Scientist: A methionine sits on a loop at this site, with a tryptophan and several arginines elsewhere on the same surface. The target is an NADH:ubiquinone oxidoreductase intermediate-associated protein 30 domain-containing protein from Paracoccaceae, possibly one domain of it.

Its sequence is: MAGSHRPRPWPRPVLPSHQRDLDAVILDDGILEDGRGADLRAATGAEWRCVSDTVMGGVSSGQLRRTADALHLSGTVSLENNGGFVQMALPLAPRGQMLDATRFNALRLTVRGNDADYNLHLRSADMTAVWQSWRATFHAFPEWQEITLPFSQFTPHRTALAFDPSRLTRLGLVAIGQVMVVDLHLARLEFLRV

The starting minibinder, 91 residues long, is: SKEELKKRFEKLAERYGEDYELFAEQFYRVNFESPDTPEGLKEKLNFLEKRRESKSFLEKLEGVENLEEFVEEFMDFLDDVYDFYEEKLNQ

Computed backbone of the complex, before any changes:
Amino acid sequence: MAGSHRPRPWPRPVLPSHQRDLDAVILDDGILEDGRGADLRAATGAEWRCVSDTVMGGVSSGQLRRTADALHLSGTVSLENNGGFVQMALPLAPRGQMLDATRFNALRLTVRGNDADYNLHLRSADMTAVWQSWRATFHAFPEWQEITLPFSQFTPHRTALAFDPSRLTRLGLVAIGQVMVVDLHLARLEFLRV
Amino acid sequence: SKEELKKRFEKLAERYGEDYELFAEQFYRVNFESPDTPEGLKEKLNFLEKRRESKSFLEKLEGVENLEEFVEEFMDFLDDVYDFYEEKLNQ
Repeated sequence: MAGSHRPRPWPRPVLPSHQRDLDAVILDDGILEDGRGADLRAATGAEWRCVSDTVMGGVSSGQLRRTADALHLSGTVSLENNGGFVQMALPLAPRGQMLDATRFNALRLTVRGNDADYNLHLRSADMTAVWQSWRATFHAFPEWQEITLPFSQFTPHRTALAFDPSRLTRLGLVAIGQVMVVDLHLARLEFLRV
Repeated sequence: SKEELKKRFEKLAERYGEDYELFAEQFYRVNFESPDTPEGLKEKLNFLEKRRESKSFLEKLEGVENLEEFVEEFMDFLDDVYDFYEEKLNQ
């Protein structure tokens, strides 16, 4: 048994009765980000990615870096060329799989920033169009704060689906919809039961 | 028709992957949900012209199967949407 301490692997799927059930995984401790990973590696083993509208002809700029105690999302949102977002995004399960988060009822973030509003986006395998999500807004105060977002605070965006944490696929922390400076630091992100 | 173009975009947007969801939403909102007033049509034409000029960004997409064919299909689609709104503006 070499390598007794290894990076956390992606959870294995449960044995399914059909395609959806095959791909469900569980996250026992709820921890997505703990500030301890190298580069952009989250506590789950997934990689954070910075995505902005520049890949599609927008002119917003974004950068994501790991600092000594946080992931730092920085840049600017511009509405030119009908752009207007900068985000840091995390897959919640390996491709083709989904996270069953039904044992939890909230997300908690340890964040600070530039006294501006940001959004947390969640996507589900049940969504039929790429622009559908469940969303909650939070404020990034200049001082470090723990912010709890109960699942009940998430509202549907472009979908009639009620919030259901059983088949989550992706999470985003998003600056969107207005000209703004982006300056968000994330030290911890976790599912929990409150 | 506008409905046919909308369905074509929905199919193309599935190939972007989840990292580009917000761009796909903005494209959909500008082109298929904003009013077709004269001012609105001019905004759509400007949006589409900028996207045609930005082909190189599409060529850098990750995770798209048969990317060259996708880029050609998307550029043809942009031309069709542009022509649709240009004709409507000139009515």

How do they meet?

Colleague: Every structure and binding effect here is predicted by computer, with nothing measured at the bench. The binder's helix 1 touches target W131 and M56. Helix 2 reaches target F85, W131 and several arginines, while helix 3 lies against the target loops carrying M56 and N82.

Scientist: The first step is Y20->F, in the binder's loop before helix 2. What happens?

Colleague: It ranks about the same, so Y20 stays. Without the hydroxyl, the ring still touches target V55 but leaves target V51 and M56, apparently at little cost.

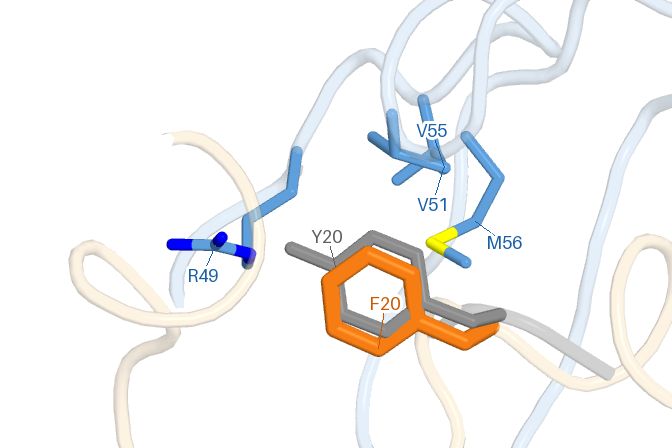
Y20->F beside target R49, V51, V55 and M56, with the old side chain gray, the new one orange and target residues blue. In every panel, a dashed line is a polar contact in that particular model; only those that persist from model to model count as bonds in the text.

Scientist: What about E62->V, in the loop after helix 3?

Colleague: The modelled interaction is essentially unchanged, and E62 remains. The glutamate only grazes target R49, and valine finds no lasting partner, although the binder shifts its pose.

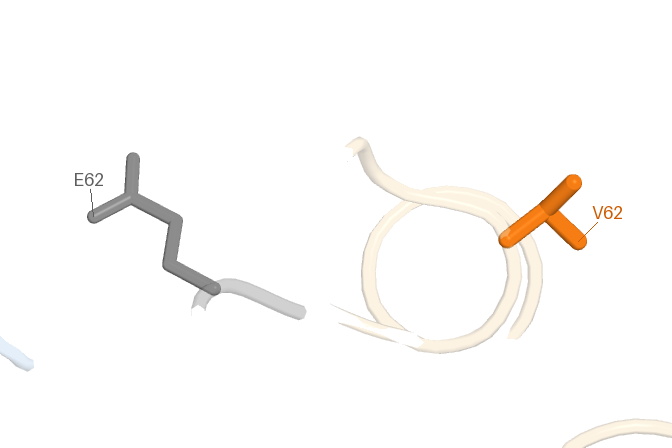
E62->V, with the old binder laid onto the new pose.

Scientist: And R51->V, in helix 3?

Colleague: That design is more likely to bind, by the model, and becomes the best design so far. Arginine hydrogen-bonds to the backbone of target M56 and N81. Valine instead rests against M56, which binder Q26 and F47 now touch too. The methionine seems to suit compact, nonpolar company here.

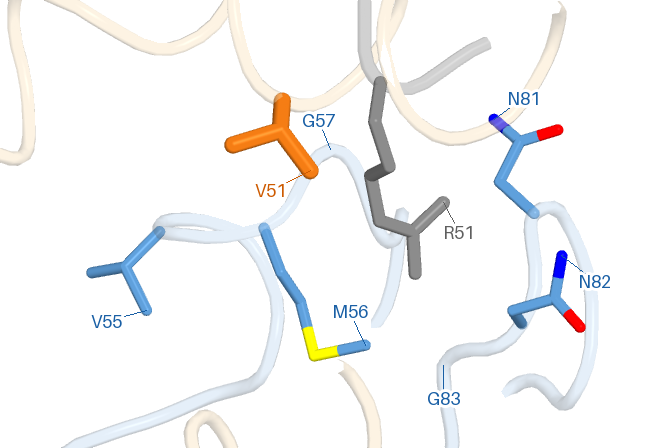
R51->V near target V55, M56, N81 and N82.

Scientist: How do F23->N and E25->D fare together in helix 2?

Colleague: The pair ranks higher, and both carry forward. N23 keeps the ring's contacts with target V55 and M56 and adds a hydrogen bond to the backbone of target S52. The shorter D25 loses the salt bridge to target R135 but holds on to W131, H157 and R158. Either substitution could account for the gain.

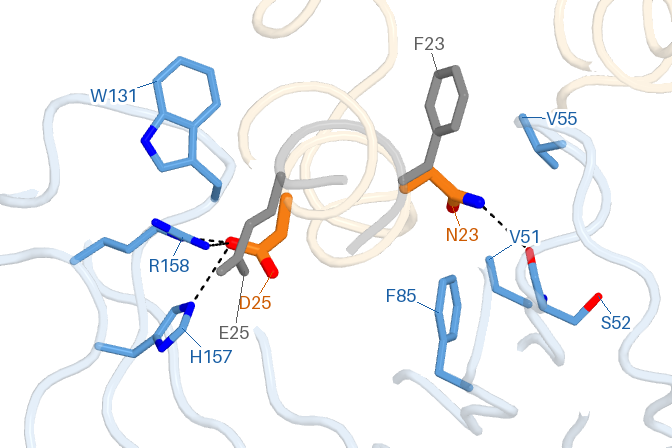
F23->N and E25->D among target S52, V55, W131, H157 and R158.

Scientist: What does F47->N do in helix 3?

Colleague: The modelled interaction gets far weaker, so F47 stays. The ring lies against target N82, whereas the small polar amide hardly reaches N81 or N82. Binder contacts with target V130 and W131 also rearrange.

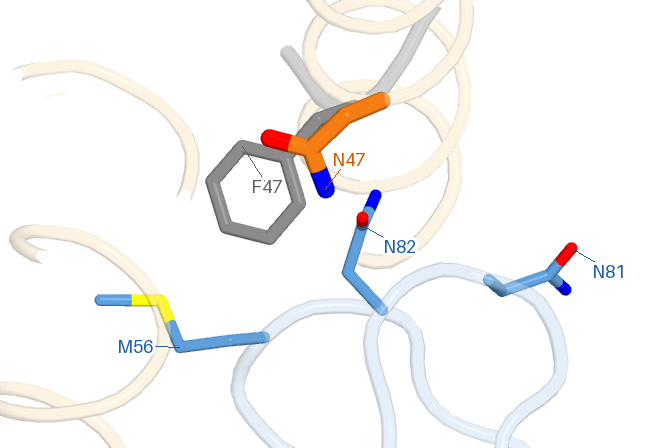
F47->N beside target M56, N81 and N82.

Scientist: Suppose the amide in helix 2 grows by one carbon, N23->Q?

Colleague: It ranks lower, and N23 is kept. Glutamine still bonds to the backbone of target S52 but trades V55 for F85, while binder L22 loses target H121 and I176. The added length may unsettle its neighbor's fit.

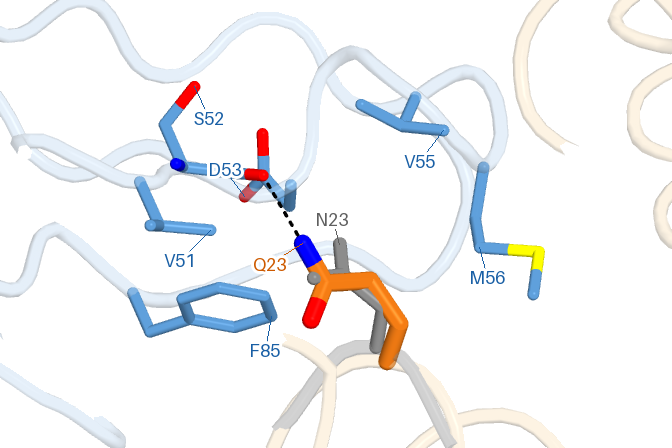
N23->Q with target S52, V55, M56 and F85.

Scientist: The next step is E18->G, in the loop before helix 2.

Colleague: By the model, it is less likely to bind, so E18 stays. Glutamate forms a salt bridge with target R123 and a hydrogen bond with T169. Glycine, lacking a side chain, loses both, and new hydrogen bonds from binder D19 and Y20 apparently do not compensate.

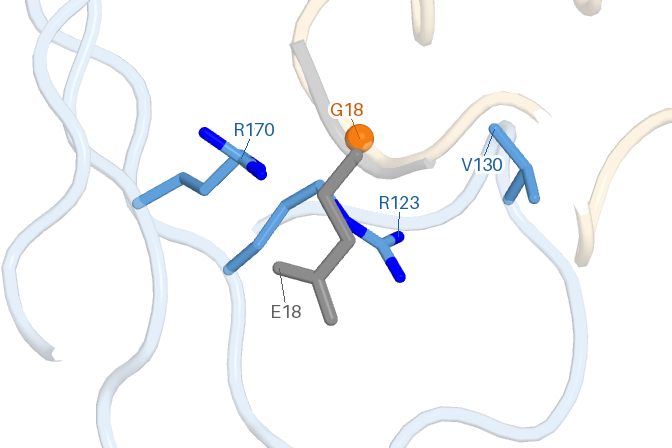
E18->G near target R123, V130 and R170, with the old binder laid onto the new pose.

Scientist: Back in helix 3, what about F47->V?

Colleague: It ranks far lower and is dropped. Valine is nonpolar and still touches target N82, so that alone is insufficient. Taken with the asparagine result, this suggests the large ring matters, perhaps also by bracing the binder's own helices.

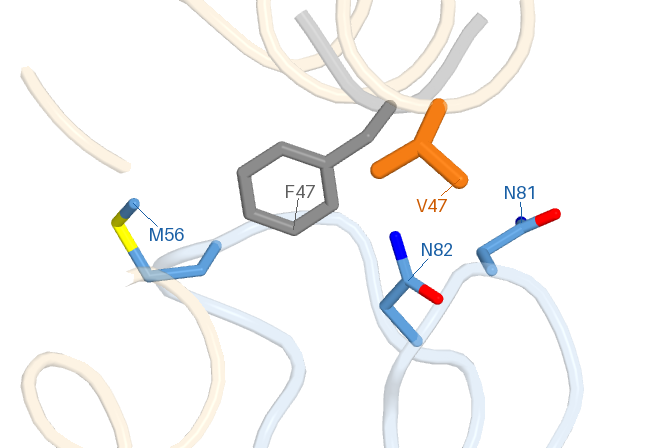
F47->V beside target M56, N81 and N82.

Scientist: And E10->V, in helix 1?

Colleague: The modelled interaction gets weaker, and E10 remains. Both side chains lean on target W131, so the local contact does not explain it. Farther off, binder Q26 and R29 lose hydrogen bonds to the target backbone.

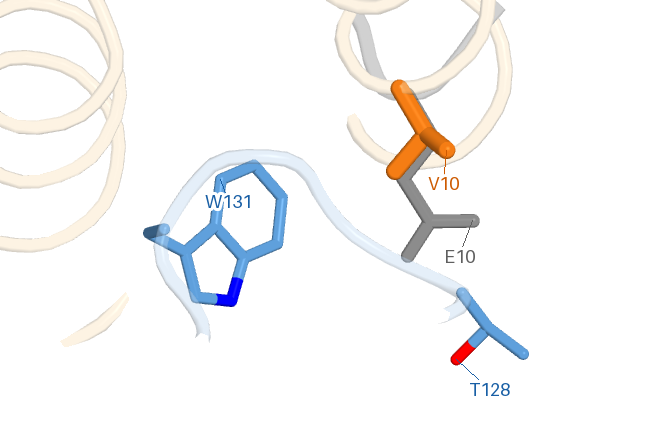
E10->V near target T128 and W131, with the old binder laid onto the new pose.

Scientist: What comes of V51->W in the binder's helix 3?

Colleague: It ranks lower, so valine stays. Tryptophan touches target M56 and bonds to its backbone, but binder N23, Q26 and E43 lose hydrogen bonds to the target. Like arginine earlier, it may be too bulky for this position.

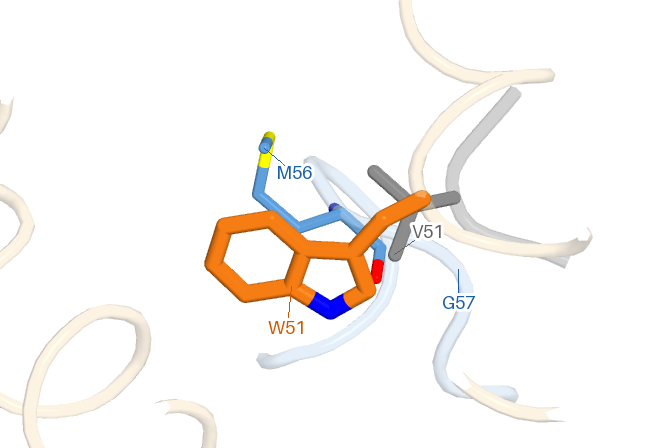
V51->W beside target M56 and G57.

Scientist: This step combines Y16->M in helix 1, D19->A in the following loop and F57->E in helix 3. How does it do?

Colleague: It is far more likely to bind, by the model, and is now the best design so far. M16 keeps the contact with target M56. A19 gives up salt bridges to target R49 and R170, while its backbone bonds to target Q87. E57 stays against target T54 and adds a hydrogen bond that a phenyl ring cannot make. No single substitution can take the credit.

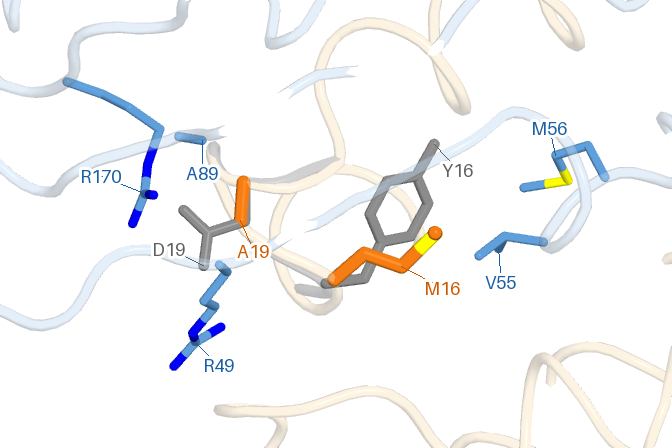
D19->A and Y16->M among target R49, V55, M56, A89 and R170.

Scientist: What about E21->W in helix 2 with F47->R in helix 3?

Colleague: That pair ranks far lower, and neither is kept. W21 spreads over the target's strands, including H121 and R123, but forfeits glutamate's hydrogen bond to target S133 and salt bridge to R135. R47 bonds to the backbone of target M56 and N81, yet lacks the ring. The result fits the other replacements of F47, so the tryptophan's share is unclear.

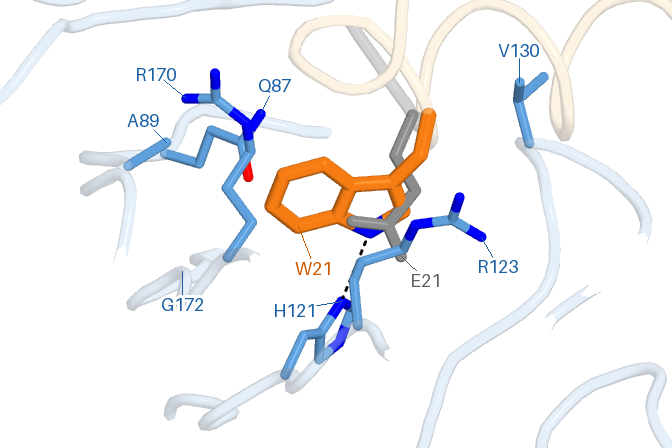
E21->W among target Q87, H121, R123, V130 and R170.

Scientist: And Q26->I, in helix 2?

Colleague: The modelled interaction gets stronger, and I26 carries forward. Glutamine bonds to the backbone of target M56 and N82. Isoleucine gives up those bonds and nestles against target N82 and F85, while binder F47 regains target M56. A nonpolar side chain plausibly suits the aromatic F85 better.

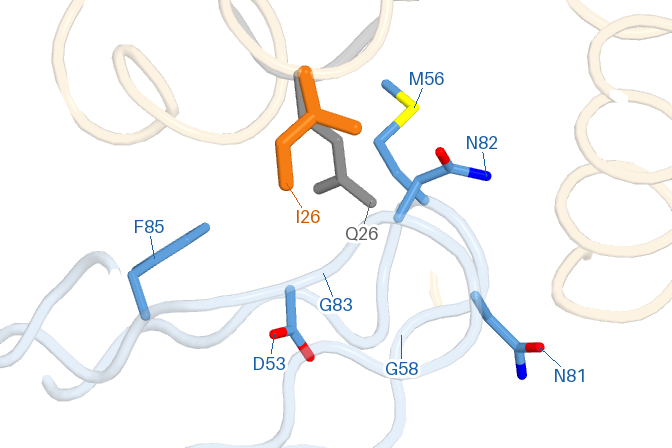
Q26->I near target M56, N82 and F85.

Scientist: What does reversing a loop charge with E62->R do?

Colleague: The ranking hardly moves, so E62 stays. In the best design so far, it forms a salt bridge with target R49. Arginine pairs with target E47 instead but sits near the like-charged R49, and those effects may cancel.

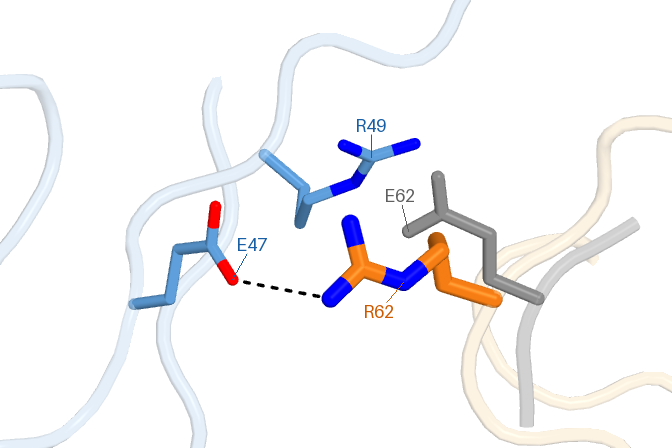
E62->R beside target E47 and R49.

Scientist: How about K50->Q in helix 3 with F74->Y in helix 4?

Colleague: Binding is less likely, by the model, and both are dropped. Position 50 still touches target N81, and position 74 still only brushes target M56, which explains little. Elsewhere, binder E21 loses its hydrogen bonds to target H121 and S133, which may contribute.

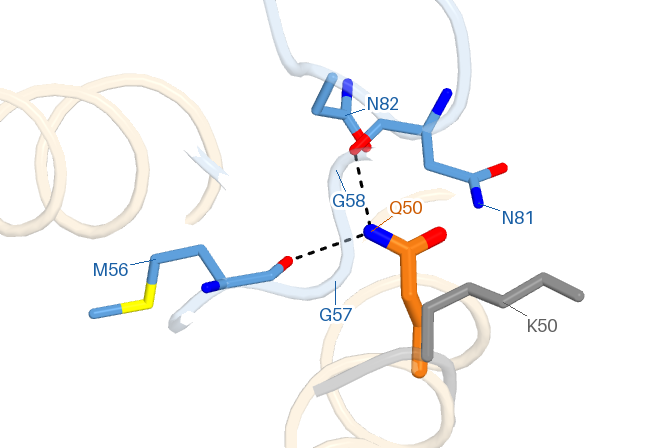
K50->Q near target M56, G57, N81 and N82.

Scientist: And A13->F, in helix 1?

Colleague: It ranks about level, leaving A13 in place. Alanine touches target V130, whereas the ring reaches target M56 as binder M16 loses it. One nonpolar contact seems simply to replace another.

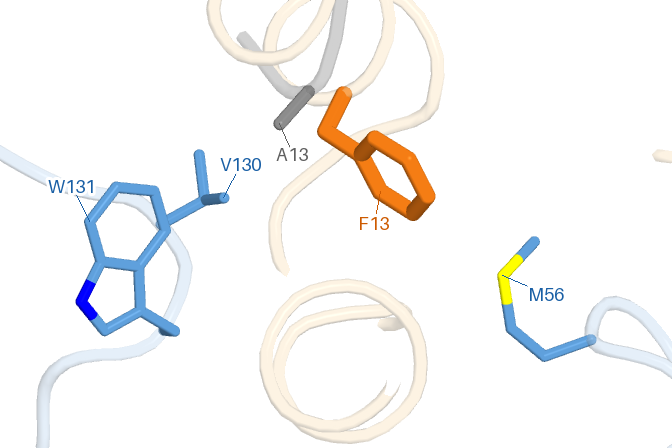
A13->F with target M56, V130 and W131.

Scientist: What happens with the loop substitutions E18->G and Y20->F, plus I26->A in helix 2?

Colleague: The modelled interaction gets weaker, and none is kept. G18 loses the bonds to target R123, T169 and R170, and F20 moves from target V51 to V55. The small A26 leaves target F85 and scarcely reaches N82. The earlier single steps point to the glycine more than the phenylalanine, but alanine's effect is not isolated.

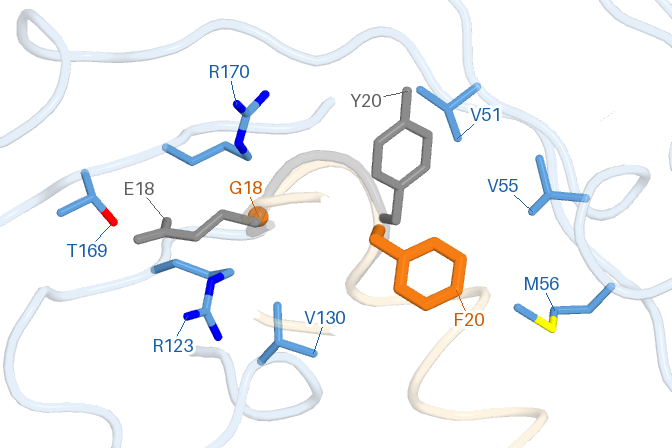
E18->G and Y20->F among target V51, V55, R123, T169 and R170.

Scientist: And M16->Y in helix 1 with D25->R in helix 2?

Colleague: It ranks lower, so M16 and D25 stay. Tyrosine still touches target M56. R25 loses the hydrogen bond to target H157 and puts a positive charge beside target R158, where aspartate makes a salt bridge. Repulsion is a plausible cause, though helix 1 also loses target V130 and W131, and the two substitutions cannot be separated.

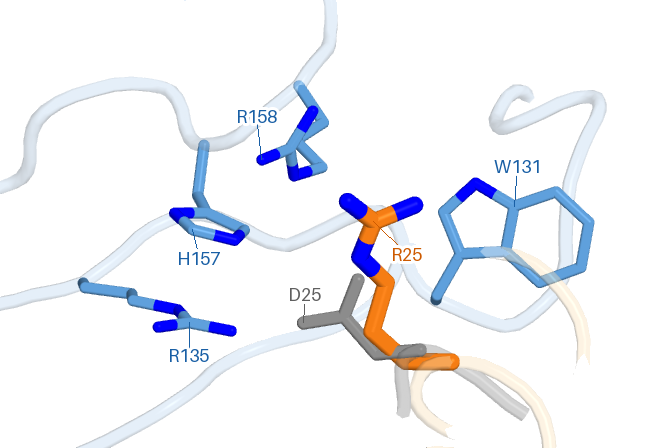
D25->R beside target W131, R135, H157 and R158.

Scientist: Which design comes out best overall?

Colleague: The one carrying R51->V, F23->N, E25->D, Y16->M, D19->A, F57->E and Q26->I. It ranks far higher than the start, and its interface is predicted with confidence.

Its sequence is: SKEELKKRFEKLAERMGEAYELNADIFYRVNFESPDTPEGLKEKLNFLEKVRESKSELEKLEGVENLEEFVEEFMDFLDDVYDFYEEKLNQ

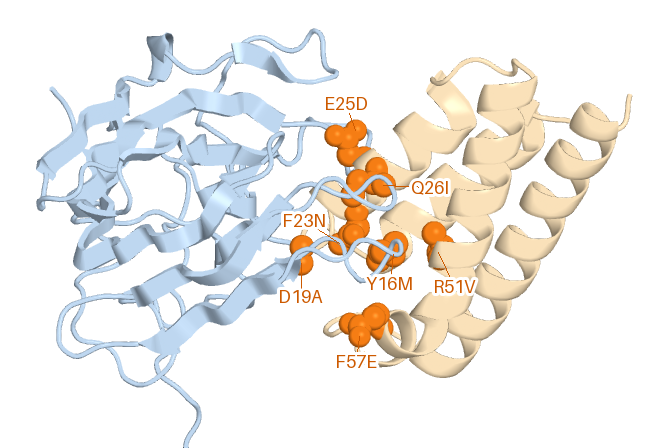
The whole final complex, with the target pale blue, the binder pale orange and side chains that differ from the start as orange spheres.

Scientist: So what does this target want from a binder?

Colleague: Around target M56, N82 and F85, the predictions favor nonpolar side chains of fitting size: phenylalanine at binder position 47, compact valine at 51 and isoleucine at 26. In the best design, binder L22 also covers the target's strands, while F9, E10 and Y28 lie against target W131.

Facing the target's arginines, they favor acids: binder E18 by target R123 and, judging from combined steps, E21 by target R135 and D25 by target R158. Asparagine ranks above glutamine at binder position 23, and M16, A19 and E57 are favored as a group. Positions 13, 20 and 62 tolerate the substitutions tried.

The predictions argue against removing the ring at 47, enlarging 51, placing glycine at 18 or valine at 10, and probably putting a positive charge at 25. They also caution against chasing hydrogen bonds alone: at 26 and 51, nonpolar contact ranks above bonding to the target's backbone.